Designing a minibinder against ribosome-binding factor A

This site on bacterial ribosome-binding factor A poses a problem of mixed chemistry. Arginines project from a helix and a neighboring sheet, among aspartates, threonines, a histidine and a few hydrophobic side chains. A binder has to cover that surface while compensating its polar groups for the water they lose.

The target sequence was: MKGRGDRPTRVGERIREEVSLILQNRVKDPGLGGVTVTDVTMTVDLKIARVHYSVLGGDEERIAARDALGRSRGYIRRELGRVLQMRYSPDVTFHYDTAFERGARIDRLLREATEGPPREE

The starting binder, a helical protein of 71 residues, was: SEEDEGLEFESDEEAASYYLSRMMDLLDRAIAKGISDAKYQALDAIMEDAIDNPKNSREKFRRFRAVLNAQ

This is the structural model for those sequences.
Amino acid sequence: MKGRGDRPTRVGERIREEVSLILQNRVKDPGLGGVTVTDVTMTVDLKIARVHYSVLGGDEERIAARDALGRSRGYIRRELGRVLQMRYSPDVTFHYDTAFERGARIDRLLREATEGPPREE
Amino acid sequence: SEEDEGLEFESDEEAASYYLSRMMDLLDRAIAKGISDAKYQALDAIMEDAIDNPKNSREKFRRFRAVLNAQ
Repeated sequence: MKGRGDRPTRVGERIREEVSLILQNRVKDPGLGGVTVTDVTMTVDLKIARVHYSVLGGDEERIAARDALGRSRGYIRRELGRVLQMRYSPDVTFHYDTAFERGARIDRLLREATEGPPREE
Repeated sequence: SEEDEGLEFESDEEAASYYLSRMMDLLDRAIAKGISDAKYQALDAIMEDAIDNPKNSREKFRRFRAVLNAQ
């Protein structure tokens, strides 16, 4: 976007920062230790924040993070409402960033291929 | 057929917000009870679609519930 950006974009950028701080500093769940917020987008009406995240580790860490975010969603939503001072607190949805998962899957496939097929024959 | 009796919305975005809020609450409860990764992925995909494409949100919610309740 050129210039200062529209309001949904600015709110999304603010929420990315605030959710990252809440996860780092305010939520004690061990499943969140490897969670990184990668993007936040808002619906046009500013009622929903779509939070994308990545997780360090494999499937076990991903599932633990998924569950921990679900348990913390209400708390995170309330904290966001408090700090954003918006007329309505936005709902928060959490979505695993498949681009990071695809990278990890490719690495696993390359290791498996290295053990199986001929390398340079 | 329409199963959400009498609900009318002023816009597609209003309808999508209503149904997404319901989806989020149902997903939280499913997580608390234990949810398979495959079912979670299917539900999440429906939610992402409803956010990206606010039309037909009632039908998307019906599909969400069907996946949630599948054995």

All structures and binding effects described here were computed, not measured in a laboratory.

In the starting model, the binder's first helix set Asp25 and Asp28 against target Arg73, with Leu20 and Met24 lying on the sheet. Its second helix paired Asp37 with target Arg62 and Arg66, and Glu48 and Asp52 with target Arg50. Each variant carried swaps in the binder, made on the best design so far and judged against it.

The first variant changed Asp28 to Thr and Asp37 to Trp, replacing the acids that bridged to target Arg73 and to Arg62 and Arg66, respectively. Predicted binding was far weaker, and no reliable pose emerged. Lost charge pairing was a plausible cause, though the swaps could not be separated.

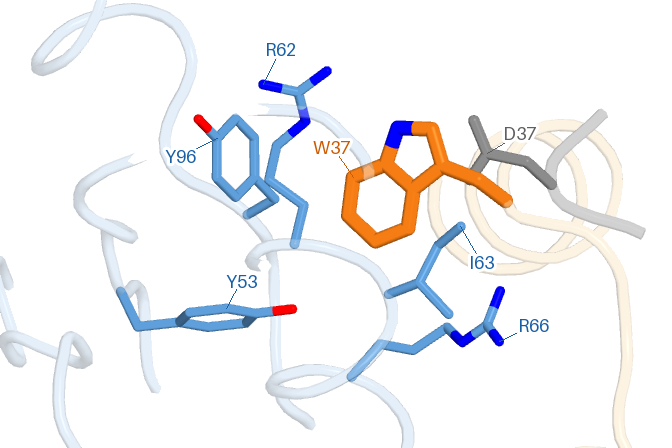
Asp37 to Trp is shown with the old side chain gray, the new one orange and target residues, including Arg62, Ile63 and Arg66, blue. Here and below, any dashes link polar atoms that lie close in one sampled model; the description keeps to bonds found in a majority of the models.

Next came Ser17 to Glu and Met24 to Gln in the first helix. The serine had hydrogen-bonded to target Asp45, and the methionine had rested on target Arg73, Asp91 and Thr93. The calculation strongly disfavored the pair and could not place the binder with confidence. Glu17 may have repelled Asp45, while Gln24 made a packing residue polar.

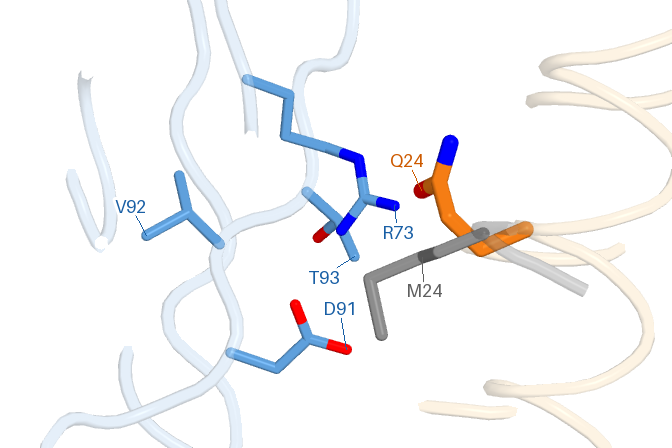
Met24 to Gln is shown with target Arg73, Asp91 and Thr93.

Asp44 to Met, in the second helix, replaced a hydrogen-bond partner of target His95. Predicted affinity increased, and this became the best design so far. Yet Met44 only grazed target Phe94 and His95, and the binder lost the links from Ser17, Leu20 and Glu48 to target Asp45, Ile48 and Arg50, respectively. The contacts did not explain the gain, although methionine may be cheaper to desolvate than aspartate.

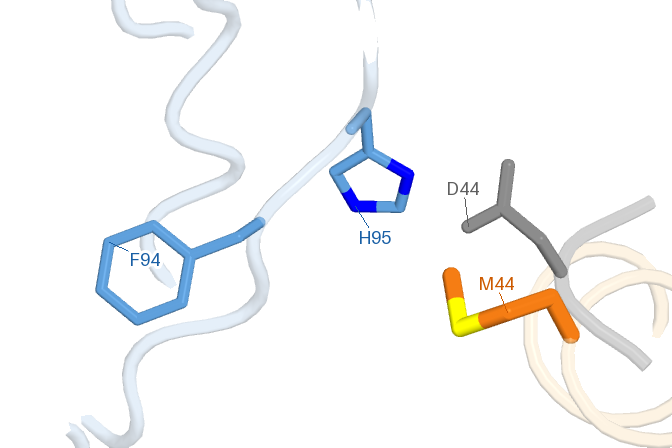
Asp44 to Met appears beside target Phe94 and His95.

Ser21 to Lys altered a first-helix residue that just brushed target Asp91. The variant was expected to be a weaker binder. Lysine made equally little contact, apparently gaining no salt bridge, and the reason for the loss was unclear.

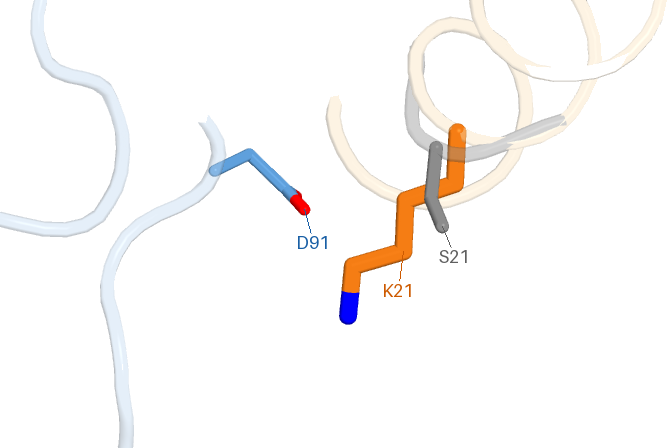
Ser21 to Lys is shown near target Asp91.

Asp37 to Arg and Glu48 to Lys reversed two charges on the second helix, where Asp37 had paired with target Arg62 and Arg66 and Glu48 had hydrogen-bonded to target His95. Predicted affinity decreased sharply, leaving no dependable pose. The new cations were probably repelled by the target's arginines.

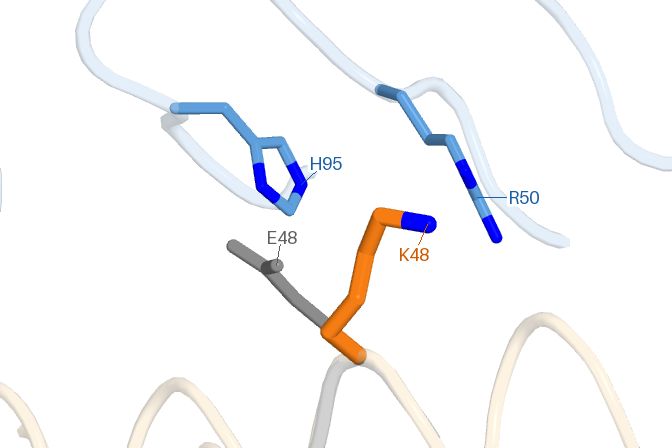
Glu48 to Lys is overlaid on the earlier pose, with target Arg50 and His95.

Ile51 to Gln changed a second-helix residue lying against target Ile48 and Arg50. The calculation disfavored it. Glutamine kept both contacts and added a hydrogen bond to Arg50, which perhaps failed to repay the cost of partly burying an amide.

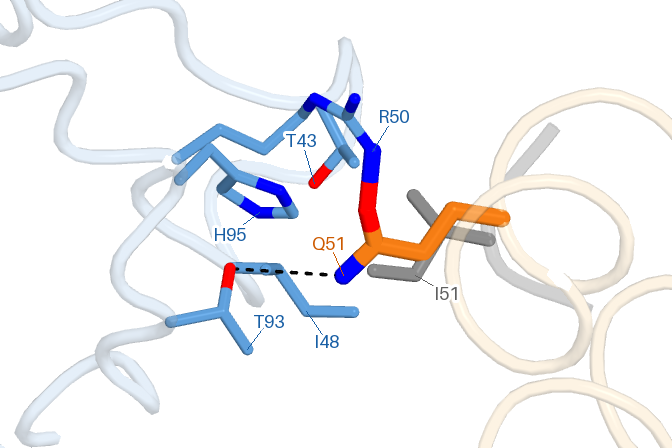
Ile51 to Gln is shown with target Ile48, Arg50 and Thr93.

Val67 to Ile lay in the third helix, where valine had no lasting contact with the target. Predicted binding was essentially unchanged, and the swap was set aside. Isoleucine also stayed off the target, although binder Leu20 regained its contact with target Ile48.

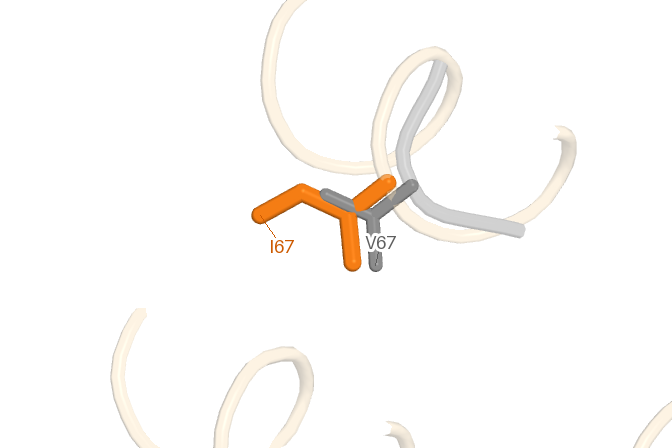
Val67 to Ile has no target residue close enough to draw.

Leu20 to Phe enlarged a first-helix residue that only skimmed target Ile48. Predicted affinity held about level, so leucine stayed. The ring lay against target Ile48 and Thr93, suggesting that there was room for bulk but little reward for it.

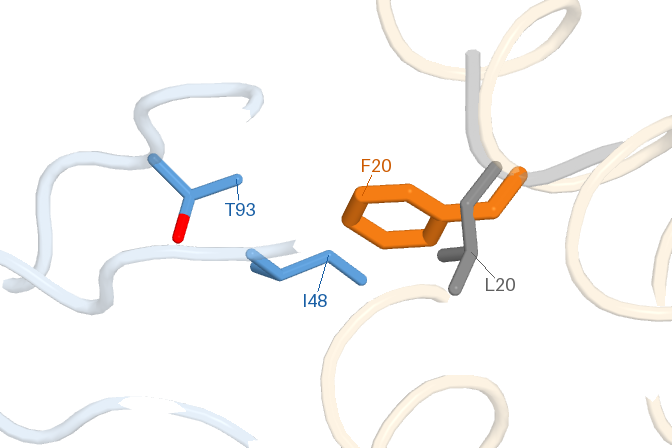
Leu20 to Phe appears beside target Ile48 and Thr93.

Asp28 to Tyr replaced an acid that lay along target Arg73 and formed a salt bridge with it. This variant was expected to be a much weaker binder, and its placement was uncertain. Loss of the charge pair, crowding by the ring, or both could have been responsible.

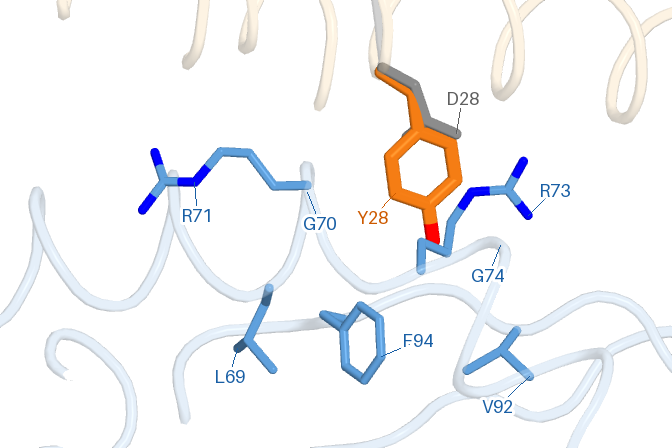
Asp28 to Tyr is overlaid on the earlier pose, near target Gly70, Arg73 and Gly74.

Tyr40 to Glu and Asp52 to Gln came together in the second helix. The tyrosine had leaned on target Arg66, and the aspartate had paired with target Arg50. Predicted binding was much weaker, with no convincing complex. Giving up both aromatic packing and a salt bridge was the likely cost.

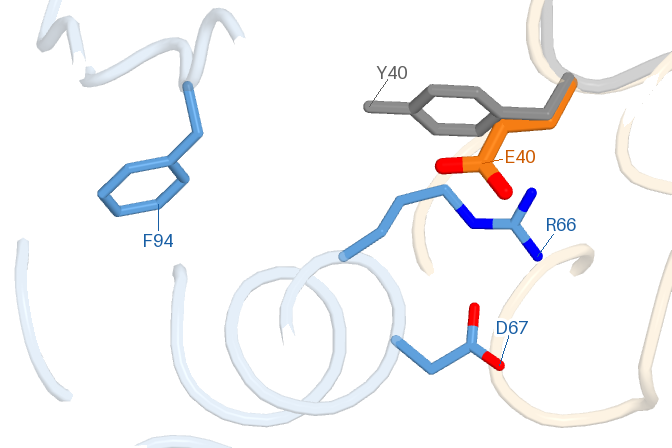
Tyr40 to Glu is overlaid on the earlier pose, with target Arg66, Asp67 and Phe94.

Met24 to Phe changed the residue nestled among target Ile48, Arg73, Asp91 and Thr93. The calculation had no clear preference, and methionine remained. Phenylalanine kept all but the Ile48 contact, so another sizable hydrophobic group seemed able to serve.

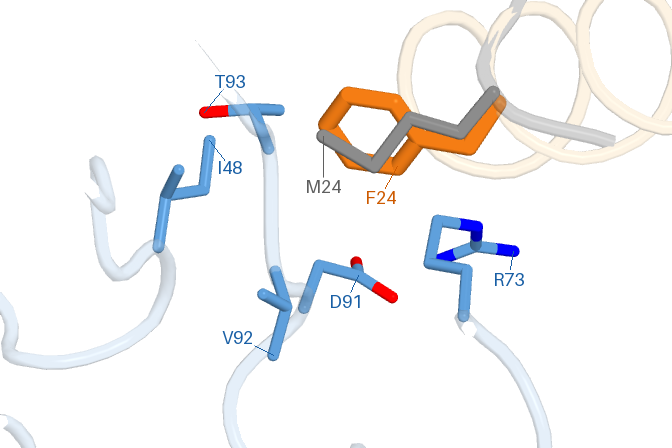
Met24 to Phe is shown among target Ile48, Arg73, Asp91 and Thr93.

Glu13 to Gln was paired with Ser17 to Thr in the first helix. Glu13 had no stable contact, and Ser17 by now only grazed target Lys47. Predicted binding was stronger, and both swaps joined Met44 in the best design so far. Gln13 settled against target Val44 and Asp45, Thr17 hydrogen-bonded to Asp45 and touched target Lys47 and Ile48, and binder Leu20 returned to Ile48. Removing a charge near Asp45 and adding a methyl group could each have helped.

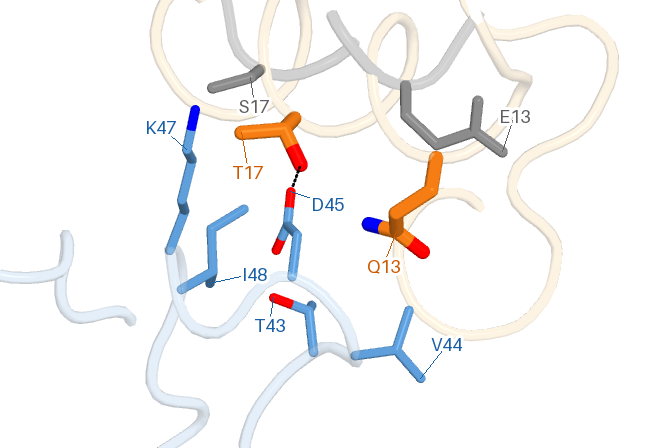
Ser17 to Thr and Glu13 to Gln appear with target Val44, Asp45, Lys47 and Ile48.

Gln13 to Glu then restored the acid at the position touching target Val44 and Asp45, while Met24 to Ile altered the packing around target Arg73 and Thr93. Predicted affinity fell steeply, and no trustworthy pose was found. Earlier designs had docked with Glu13, which cast suspicion on the branched isoleucine without isolating it.

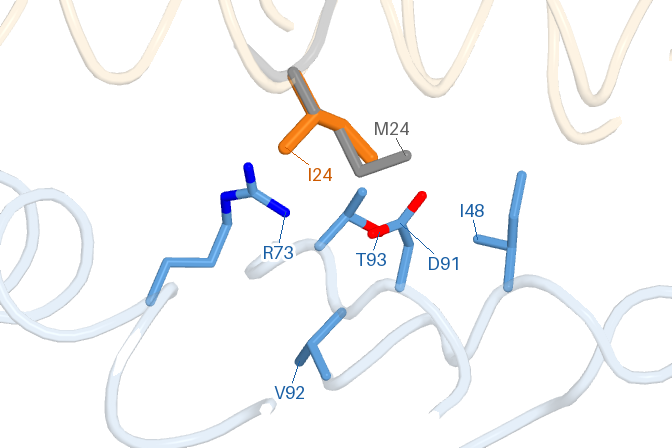
Met24 to Ile is overlaid on the earlier pose, among target Ile48, Arg73, Asp91 and Thr93.

Met24 to Trp revisited that packing site, together with Tyr40 to Asp at the contact with target Arg66. The combination was heavily disfavored by the calculation and gave no settled pose. Tryptophan may have been too large, and aspartate probably could not replace a ring lying along the arginine.

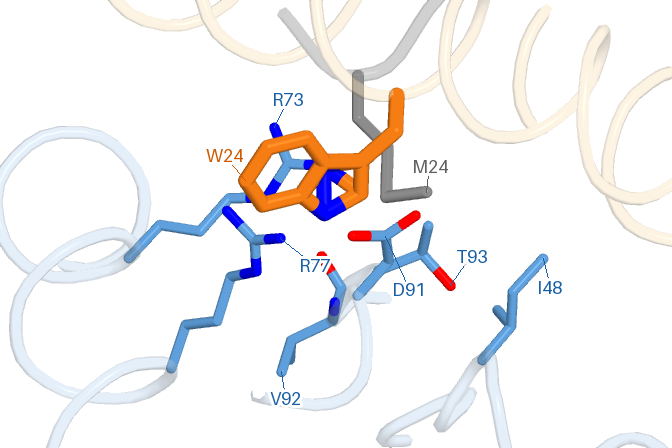
Met24 to Trp is shown with target Ile48, Arg73, Arg77, Asp91 and Thr93.

Asp49 to Glu lengthened a second-helix acid with no persistent target contact. Predicted affinity scarcely moved, and the swap was not kept. Glutamate found no partner either, consistent with a conservative change outside the interface.

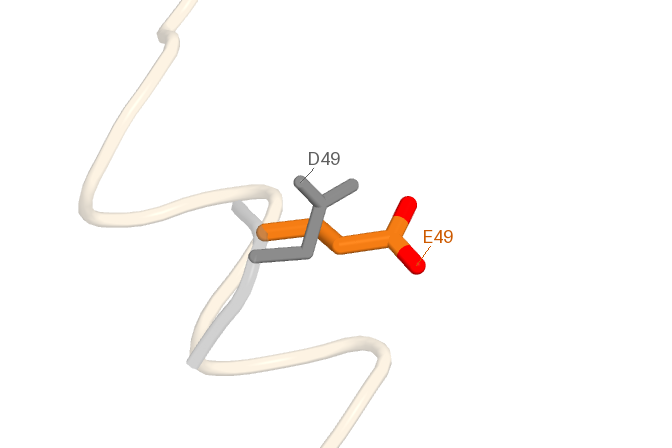
Asp49 to Glu is shown with no target residue in drawing range.

Leu20 to Tyr and Met24 to Gln changed two residues resting on target Ile48, the methionine also reaching Arg73, Asp91 and Thr93. Predicted binding was weaker. Tyr20 covered target Ile48 and Thr93, but Gln24 kept only Arg73 and Thr93, and binder Gln13 slipped off target Asp45. Thinner packing at position 24 was a reasonable explanation, though the tyrosine could have contributed.

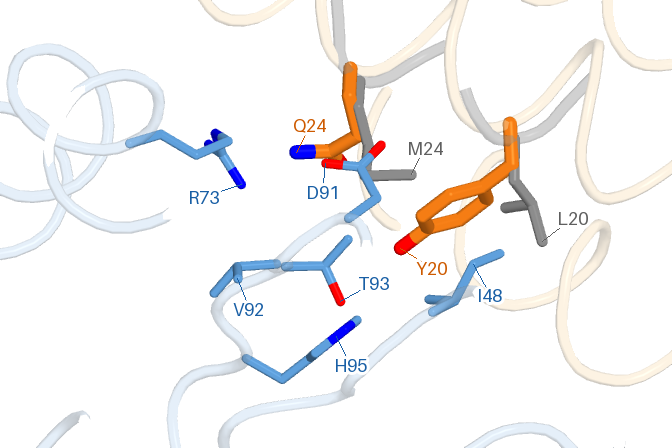
Met24 to Gln and Leu20 to Tyr appear with target Ile48, Arg73, Asp91 and Thr93.

Ile51 to Met was combined with Val67 to Ile. Ile51 had been lying against target Arg50, while Val67 was away from the interface. The calculation favored this variant, and both swaps were kept. Met51 held Arg50 and extended to target Thr93 and His95, whereas Ile67 had no lasting contact. Since Val67 to Ile alone had been neutral, the longer, flexible methionine probably supplied the gain.

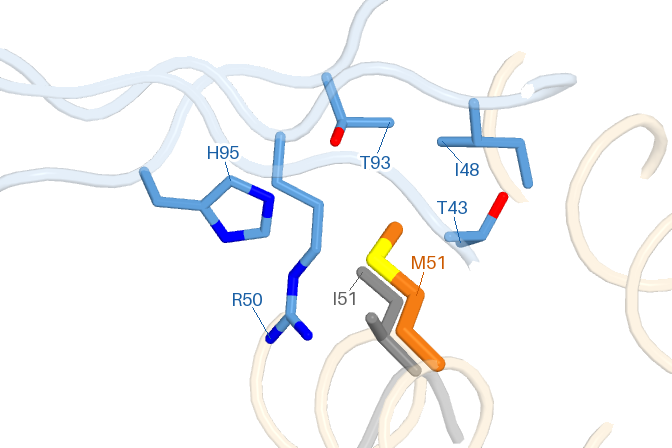
Ile51 to Met is shown with target Arg50, Thr93 and His95.

Asp52 to His replaced the second-helix acid paired with target Arg50. Predicted affinity decreased greatly. Histidine made no sustained contact with the target, pointing to the lost salt bridge as the cause.

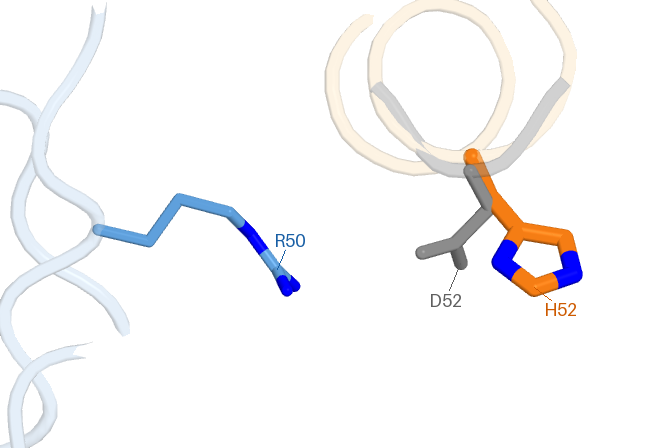
Asp52 to His appears beside target Arg50.

The best design overall carried Glu13 to Gln, Ser17 to Thr, Asp44 to Met, Ile51 to Met and Val67 to Ile. Its interface was confidently modelled, and it was expected to be a far stronger binder than the start.

Its sequence was: SEEDEGLEFESDQEAATYYLSRMMDLLDRAIAKGISDAKYQALMAIMEDAMDNPKNSREKFRRFRAILNAQ

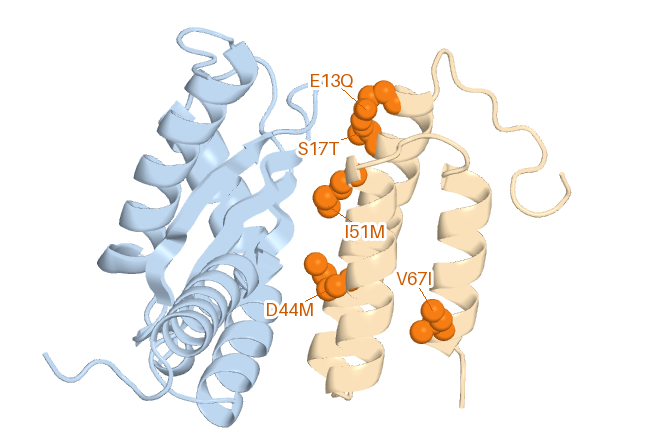
The final complex shows the target in pale blue and the binder in pale orange, with side chains that differ from the start as orange spheres.

For this target, the predictions favored acids facing the arginines: binder Asp25 and Asp28 at target Arg73, Asp37 at Arg62 and Arg66, and Asp52 at Arg50. Single swaps supported Asp28 and Asp52. Asp37, like the Tyr40 ring on target Arg66, was changed only in pairs, and Asp25 was never varied.

Over the sheet, the predictions favored flexible hydrophobic side chains on the binder, with methionine at 24, 44 and 51 and leucine at 20, while phenylalanine was tolerated at 20 or 24. Beside target Asp45, they preferred the neutral polar pair Gln13 and Thr17. They argued against removing or reversing the arginine-facing acids, and against lysine at 21 or glutamine at 51. Less directly, from paired swaps, they also disfavored acids at 13, 17 or 40 and polar, beta-branched or very bulky residues at 24.